The target was a START domain-containing protein from the water mould *Aphanomyces astaci*. Its binding site combined helical surfaces with a proline-rich loop, and was addressed by a 66-residue minibinder through two helices.

Target sequence: MFTSPQLSIEEQEMLVLVATNAFRNFIESTRLIGPKGALFKSASNTSINLAHASLFHGSTIVKGCTVGDVSAYHLTAMTSTESYCRVNQCIDTKLLYTLEVPTPDHPHHYLALRWFAMASTVPMVKPRDFVVLEYLDSFHDAHGRTGWARCIHSIEHRSAPSLLESHGYVRGNIQNSGIVVYHDDVDSISRANIMLLCDKKTSMASKLFVKSMIQGMFRHFDTLNERIQVYRHSMRLSQRSSTGSGVNRSPRSPSSHLVLRSSFASTVEPAFQLYD

Starting binder sequence: MNAETVREKVEILERRWRELWRRFAEAGERGDQKEQMRVYRKMQRLTRAFRRLKKAVRELEEWERR

Backbone model:
């Protein structure tokens, strides 16, 4: 399996720099997203080089929650294998290094080097694994809008050598890809977007895997609103403890059933677009 | 209260935040969702307090420069 040898300070700084640049590049690519969640074409707004990569985009409605709700849902995923795989739809994961954790100045920020595996649903095509810098944060875009994003960016790293012979995983590559939400004046959101930038493949097996993976990730993404609302409901049901305060008050439960009813209305058809 | 005193309070909140994140991660690792969610709410309250104190530091530093 994997070993996680000590990183020097210089190695840590290099990984942070690579991840920060990948996050910045991902946010720049989201300038292609129009107000209704469809990509629009503009030569001045196109920062993505498509000579060697394919861009896949999808969008779904996410209502009745804040950037903070989306952030909390994804940060929770970072704390266990089971949560990570459920939230991000993979069959296995290993946290190789935690590089940056949330701080009071940056409460939504998390950066790690992570390995994960994706099943293949295509007969005779091997499953793939990925080694990614995973960068979560809030942001401001070039147009003054604010939001939250999760970016993954593949690297080669000595802590996660090939598992082809031992596990049959073919090492995949995903660049500057992830999920983005923008918020309006009151920190509410209405739509989430997924953008995936994959190197162009030459073998039929790799092309079929990418197509299958993208379809599966987009189907999972289409349920994002429902999943966040279930998480928020679970959070409200568990907020009964006042035992740490010494004050005799317990918070009264607010009426939460109205929130649950609104959370299960995510039926908008996904926008699936391939850009070469 | 002067800028130095408020800055010391900011450092106390930063230490408390790091402790809360540690508890959040440990609760997640052992599957204790109740504790994890309770700790997260404490972190949210601390973030709001931290932002108020950071604003106060900036305002006091500006006033002291005049």
């Amino acid at each position: 399996m994997f070993t996680s040898p000590q990183l020097s300070i210089e190695e840590q700084e290099m990984l942070v720099l690579v991840a920060t640049n990948a996050f910045r590049n991902f946010i720049e690519s989201t300038r292609l997203i129009g107000p209704k969640g469809a990509l629009f074409k503009s030569a001045s707004n196109t920062s993505i080089n498509l000579a060697h990569a394919s861009l896949f985009h999808g969008s779904t409605i996410v209502k009745g929650c804040t950037v903070g709700d989306v952030s909390a849902y994804h940060l929770t995923a970072m704390t266990s294998t089971e949560s990570y795989c459920r939230v991000n739809q993979c069959i296995d994961t290993k946290l190789l290094y935690t590089l940056e954790v949330p701080t009071p100045d940056h409460p939504h920020h998390y950066l790690a080097l992570r390995w994960f595996a994706m099943a293949s649903t295509v007969p005779m095509v091997k499953p793939r694994d990925f080694v990614v810098l995973e960068y979560l944060d809030s942001f401001h875009d070039a147009h003054g809008r604010t939001g939250w994003a999760r970016c993954i960016h593949s690297i080669e790293h000595r802590s996660a050598p090939s598992l082809l012979e031992s596990h049959g995983y073919v090492r995949g590559n995903i660049q500057n890809s992830g999920i983005v939400v923008y918020h309006d004046d009151v920190d509410s959101i209405s739509r989430a977007n997924i953008m995936l930038l994959c190197d162009k493949k030459t073998s039929m097996a790799s092309k079929l895997f990418v197509k299958s993976m993208i379809q599966g990730m987009f189907r999972h993404f289409d349920t994002l609103n429902e999943r966040i609302q279930v998480y928020r409901h679970s959070m409200r049901l568990s907020q009964r403890s006042s035992t740490g305060s010494g004050v005799n008050r317990s918070p009264r439960s607010p009426s939460s059933h109205l929130v649950l009813r609104s959370s299960f209305a995510s039926t908008v058809e996904p926008a699936f677009q391939l850009y070469d | 209260m002067n800028a130095e005193t408020v800055r010391e309070k900011v450092e106390i909140l930063e230490r408390r935040w790091r402790e809360l994140w540690r508890r959040f991660a440990e609760a997640g690792e052992r599957g204790d969702q109740k504790e994890q969610m309770r700790v997260y709410r404490k972190m949210q309250r601390l973030t709001r307090a931290f932002r108020r104190l950071k604003k106060a530091v900036r305002e006091l530093e500006e006033w002291e420069r005049r």

On the target, the site comprised a mostly helical stretch from Gly68 to Ser80, the loop from Val101 to Pro107 with nearby Tyr110, and a helix face from Tyr231 to Ser242. All structures were predicted, and all changes in binding were computed from them rather than measured. Each variant was compared with the parent sequence, meaning the best design at that point.

## Variant 1: F50M

F50M, in the binder's second helix, was predicted to be severely damaging. Phe50 had rested against target Pro104 and Asp105, whereas methionine reached only Pro104. Binder Trp17 also lost target Pro107, and binder Ala25 took over from Phe24 against target Thr79. A flat ring probably supported this loop better than a flexible chain.

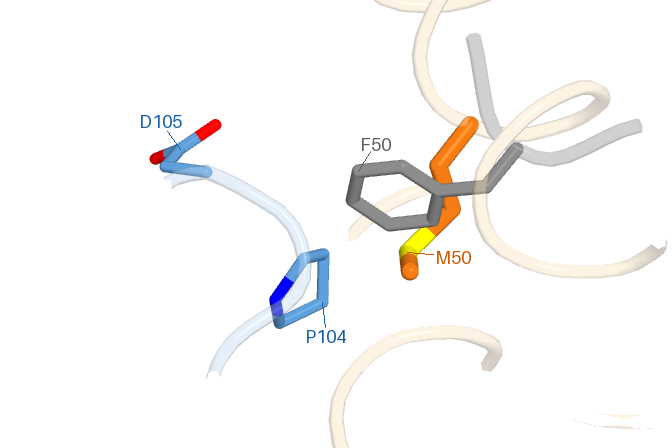
F50M beside target Pro104 and Asp105, with the old side chain gray, the new one orange and target residues blue. In every panel, a dashed line is a polar contact in that particular model; only those that persist from model to model count as bonds in the text.

## Variant 2: G28A/R41Y

With G28A/R41Y, predicted binding was far weaker, and the binder could not be placed reliably. In the parent sequence, Gly28 had grazed target Thr79 and Ser80, while Arg41 lay along target Met235 and hydrogen-bonded to Gln239. Crowding at either position was plausible, but the effects could not be separated.

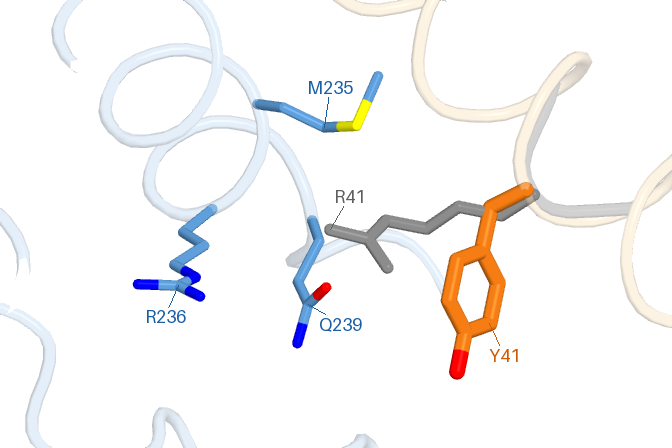
R41Y superimposed on the parent pose, with target Met235, Arg236 and Gln239.

## Variant 3: Y40S/F50Y

Y40S/F50Y was markedly inferior by the score and gave no dependable binding geometry. Serine removed the ring that had covered target Ala72, while tyrosine added a hydroxyl to the ring facing target Pro104 and Asp105. The former was the more drastic chemical change, although this pair alone could not establish the cause.

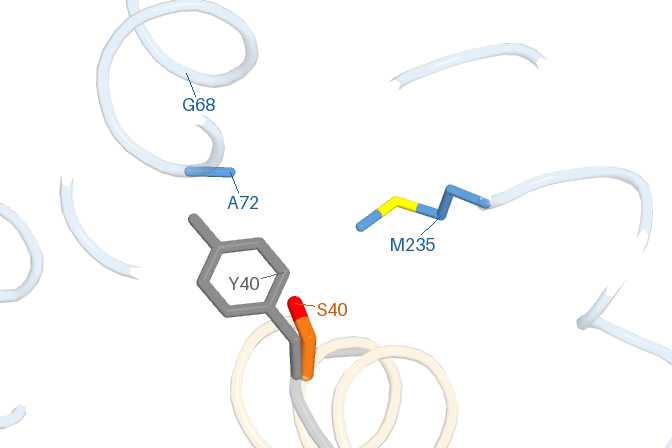
Y40S overlaid on the parent pose, with target Gly68, Ala72 and Met235.

## Variant 4: E29D/K54G

Predicted affinity was much lower for E29D/K54G, whose placement was uncertain. Binder Glu29 had made a backbone-to-backbone hydrogen bond with target Thr79, and binder Lys54 a salt bridge with target Asp105. Glycine could not supply that charge, and both new residues generally favor helices less than those they replaced.

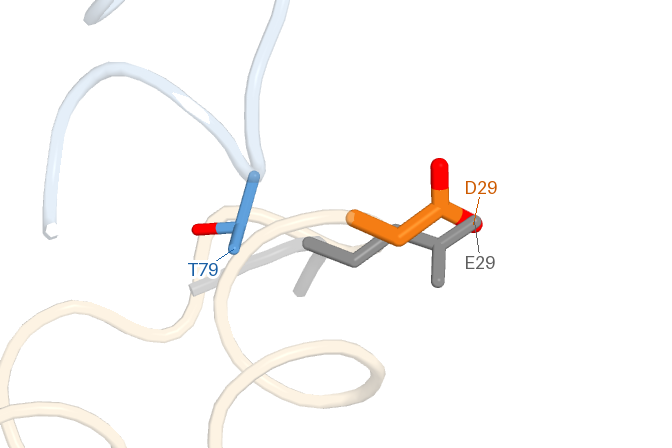
E29D beside target Thr79.

## Variant 5: Q36M

The second-helix replacement Q36M greatly weakened predicted binding. Gln36 had hydrogen-bonded to target Thr79, whereas methionine settled against Ser80 as the binder moved, and binder Phe24 lost Thr79 as well. New contacts from binder Gln33 to target Ser83 and from binder Tyr40 to target Thr76 apparently did not compensate.

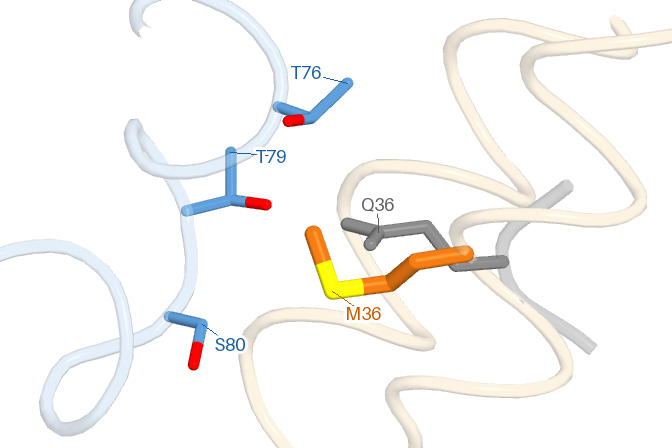
Q36M with target Thr76, Thr79 and Ser80.

## Variant 6: Q36H

Q36H was predicted to be highly damaging. Histidine kept the hydrogen bond to target Thr79, and also touched Thr76 and bonded to its backbone. However, the binder shifted and its Met37 left target Ser234. The contacts did not readily explain so large a loss, but a bond to Thr79 was evidently insufficient.

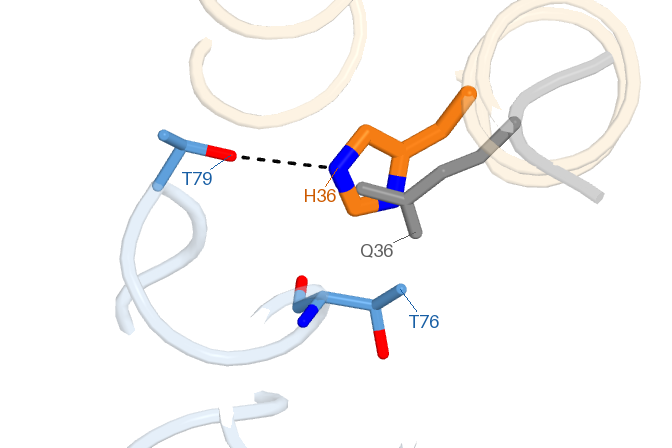
Q36H with target Thr76 and Thr79.

## Variant 7: Q36N/K54E

Q36N/K54E scored far below the parent sequence, with no trustworthy model of the complex. Asparagine retained the amide but shortened its reach toward target Thr79, and glutamate put a negative charge where lysine had paired with target Asp105. Either could have been responsible.

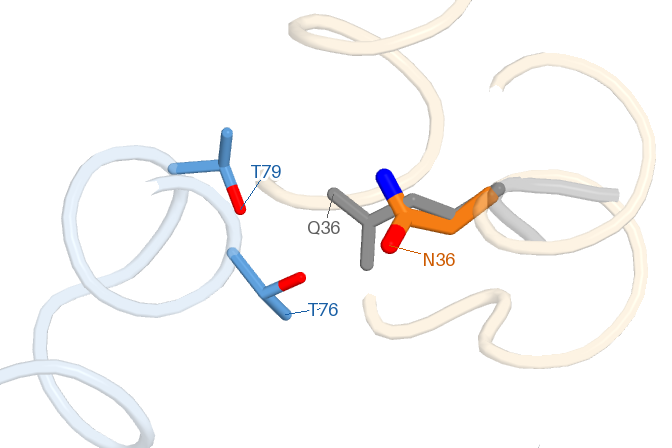
Q36N superimposed on the parent pose, with target Thr76 and Thr79.

## Variant 8: Q36L

For Q36L, predicted affinity fell sharply. Leucine touched target Thr79 without hydrogen bonding, and binder Met37 again lost target Ser234. Every single replacement of Gln36 had displaced the binder, suggesting that glutamine's shape and polarity together helped to set its position.

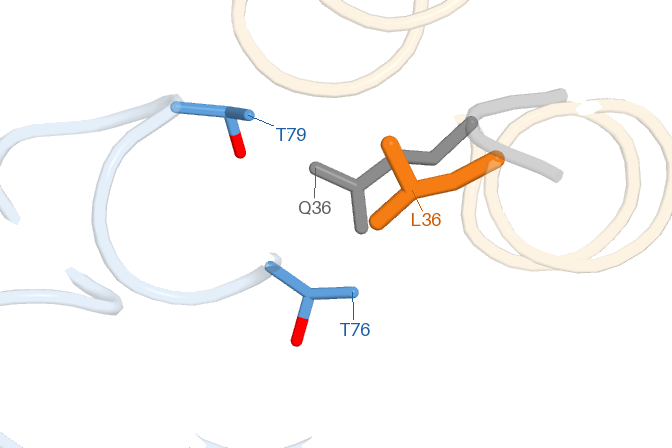
Q36L with target Thr76 and Thr79.

## Variant 9: G28A/R38M

G28A/R38M was greatly inferior by the score and left the binding mode unresolved. Binder Gly28 had only brushed target Thr79 and Ser80, as binder Arg38 had target Ser241. Both variants containing G28A had fared badly, hinting at little room for a methyl group, though neither isolated it.

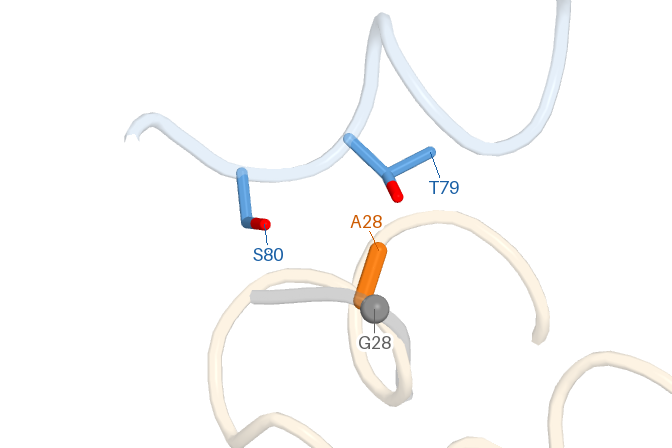
G28A overlaid on the parent pose, with target Thr79 and Ser80.

## Variant 10: R41M

R41M was predicted to be tolerated, but brought no gain and was not retained. Methionine preserved the packing against target Met235 and Gln239 without the hydrogen bond. As the binder shifted, its Gln36 gained target Thr76 and its Phe24 lost target Thr79. Arginine's aliphatic stem may therefore have mattered more than its charged tip.

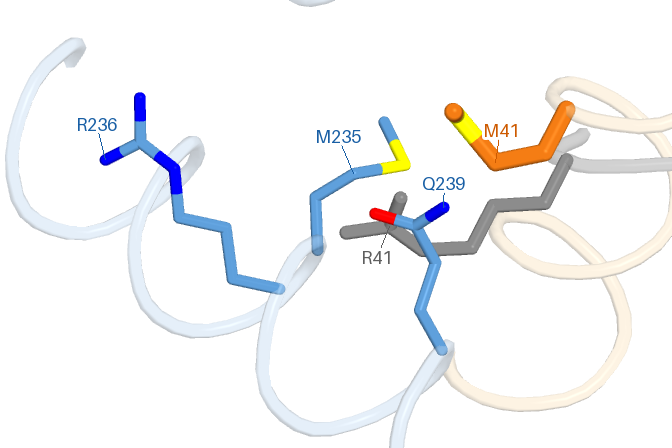
R41M with target Met235, Arg236 and Gln239.

## Variant 11: L13M/F50Y

L13M/F50Y left predicted affinity essentially unchanged and was not adopted. Binder position 13 had no persistent target contact with either residue. Despite some movement of the binder, Tyr50 stayed against target Pro104 and Asp105 and added a hydrogen bond to the latter. This supported an aromatic preference here and pointed to Y40S as the likelier liability in variant 3.

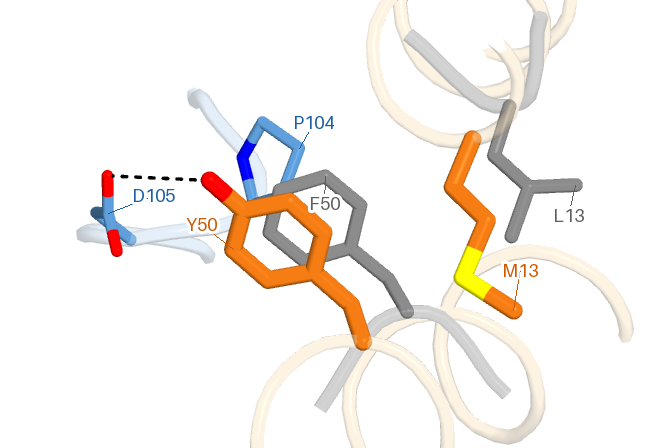
L13M/F50Y with target Pro104 and Asp105.

## Variant 12: E14Q

E14Q, in the first helix, was neutral by the score, so the parent sequence stood. Glu14 had lain near the like-charged target Asp105, whereas glutamine was uncharged and merely skimmed target Pro104. Any repulsion relieved was presumably minor.

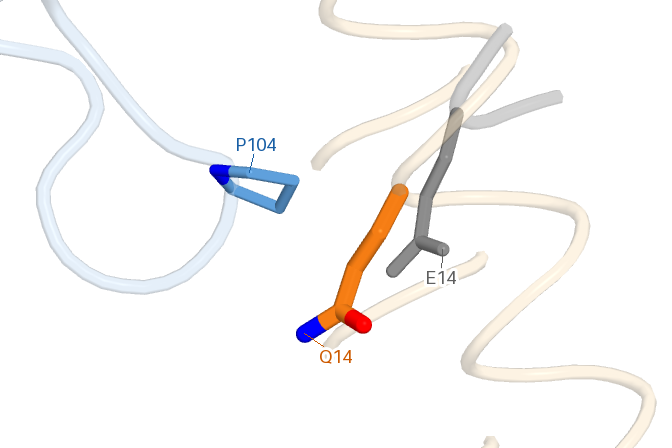
E14Q beside target Pro104.

## Variant 13: K34R/M37F

K34R/M37F was predicted to be advantageous and became the parent sequence. Like methionine, Phe37 lay against target Tyr231, Ser234, Met235 and Ser238, while Arg34, like lysine, scarcely reached Ser238. A rigid ring may have fitted this helix face better, but the partners were unchanged and neither replacement could be credited alone.

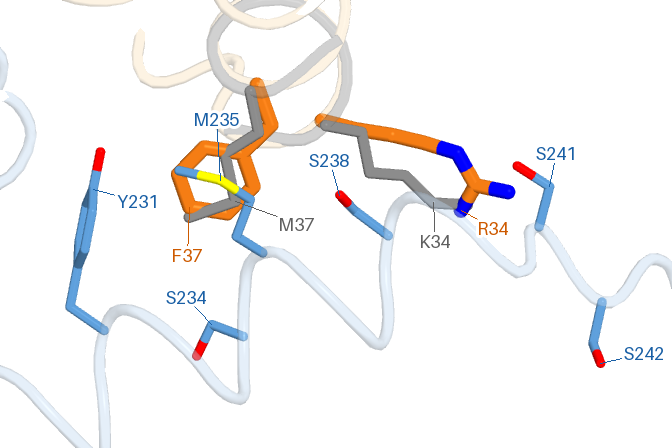
K34R/M37F with target Tyr231, Ser234, Met235, Ser238, Ser241 and Ser242.

## Variant 14: W17Y

With W17Y, predicted binding was stronger, and this first-helix replacement was carried forward. Tyrosine remained against target Pro102, Thr103 and Pro104, but gave up tryptophan's contact with Pro107 and its hydrogen bond to the Pro102 backbone. These losses did not explain the gain; the smaller ring possibly sat more comfortably on the loop.

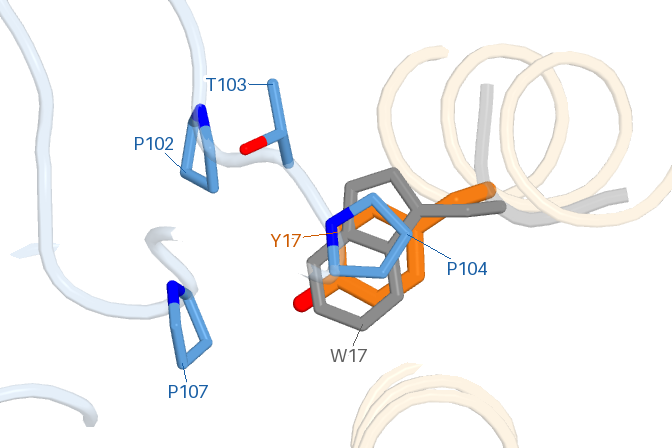
W17Y with target Pro102, Thr103, Pro104 and Pro107.

## Variant 15: E29L

E29L gave much lower predicted affinity than the new parent sequence. The binder moved, and its backbone hydrogen bond with target Thr79 gave way to a glancing contact. Since leucine has the same backbone groups, the side chain probably influenced this bond indirectly, through local conformation.

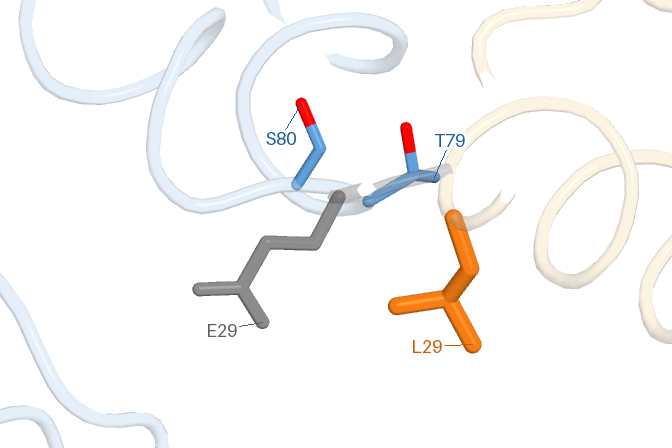
E29L with target Thr79 and Ser80.

## Variant 16: F37V

F37V was predicted to be tolerated, although Phe37 was kept. Valine held target Met235 and Ser238 but lost Tyr231 and Ser234. In the adjusted pose, binder Gln33 gained a hydrogen bond to target Ser234, while binder Arg41 lost one to target Ser238. A ring thus appeared dispensable, which cautioned against attributing the gain in variant 13 to aromatic bulk.

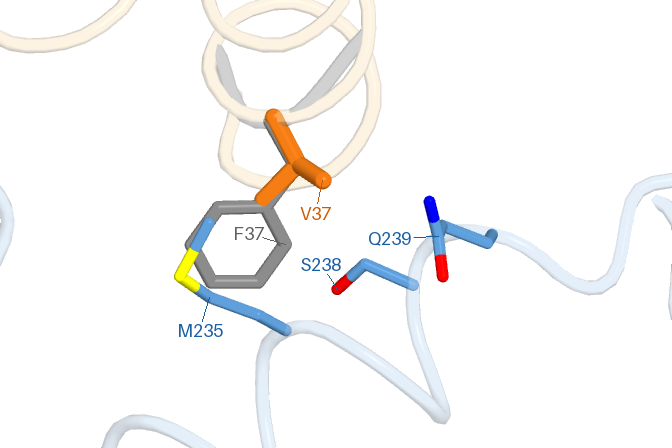
F37V with target Met235, Ser238 and Gln239, the parent binder superimposed on the new pose.

## Variant 17: F24D

F24D, in the first helix, made predicted binding far weaker, and no reliable complex emerged. Phe24 had covered target Leu75, Thr76 and Thr79. Aspartate probably both removed hydrophobic packing and introduced a charge that was costly to bury.

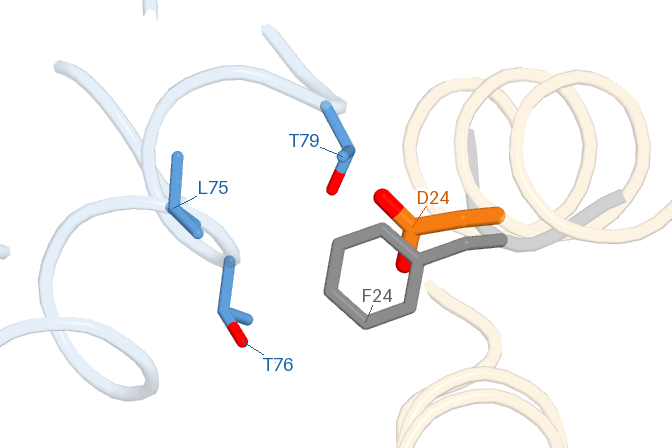
F24D overlaid on the parent pose, with target Leu75, Thr76 and Thr79.

## Final design and interface preferences

The best design carried W17Y/K34R/M37F. It was superior to the starting sequence by the score, and its interface was predicted with confidence.

Final binder sequence: MNAETVREKVEILERRYRELWRRFAEAGERGDQREQFRVYRKMQRLTRAFRRLKKAVRELEEWERR

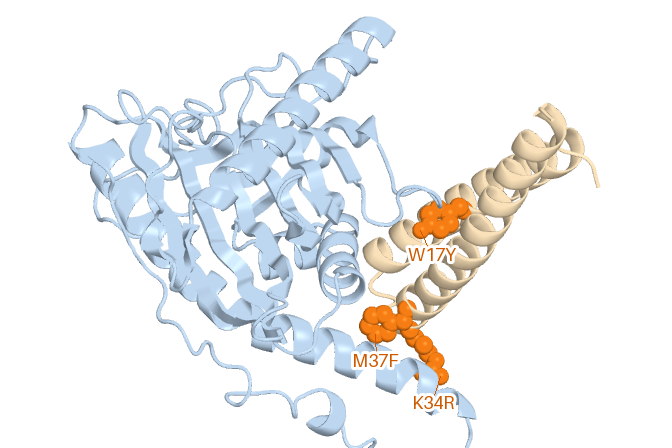
The final complex, with the target pale blue, the binder pale orange and side chains differing from the start as orange spheres.

Along the target's proline-rich loop, the predictions favored aromatic binder residues: tyrosine over tryptophan at position 17, and phenylalanine or tyrosine over methionine at 50. Binder Trp21, never varied, bridged target Leu75, Val101, Pro102 and Tyr110. The region around target Thr79 appeared the least forgiving, favoring the binder's hydrophobic Phe24, the amide of Gln36, and Glu29 with its backbone hydrogen bond. The target helix around Met235 was more permissive, accepting phenylalanine or valine at binder position 37 and a long arginine or methionine at 41. Binder Arg34 hydrogen-bonded to target Ser241 in the final model, though its own contribution was unknown.

Paired replacements suggested, less firmly, keeping the binder's small Gly28, its aromatic Tyr40 and its positive Lys54 opposite target Asp105. The predictions argued most clearly against aspartate at binder position 24, leucine at 29, methionine, histidine or leucine at 36, and loss of the ring at 50.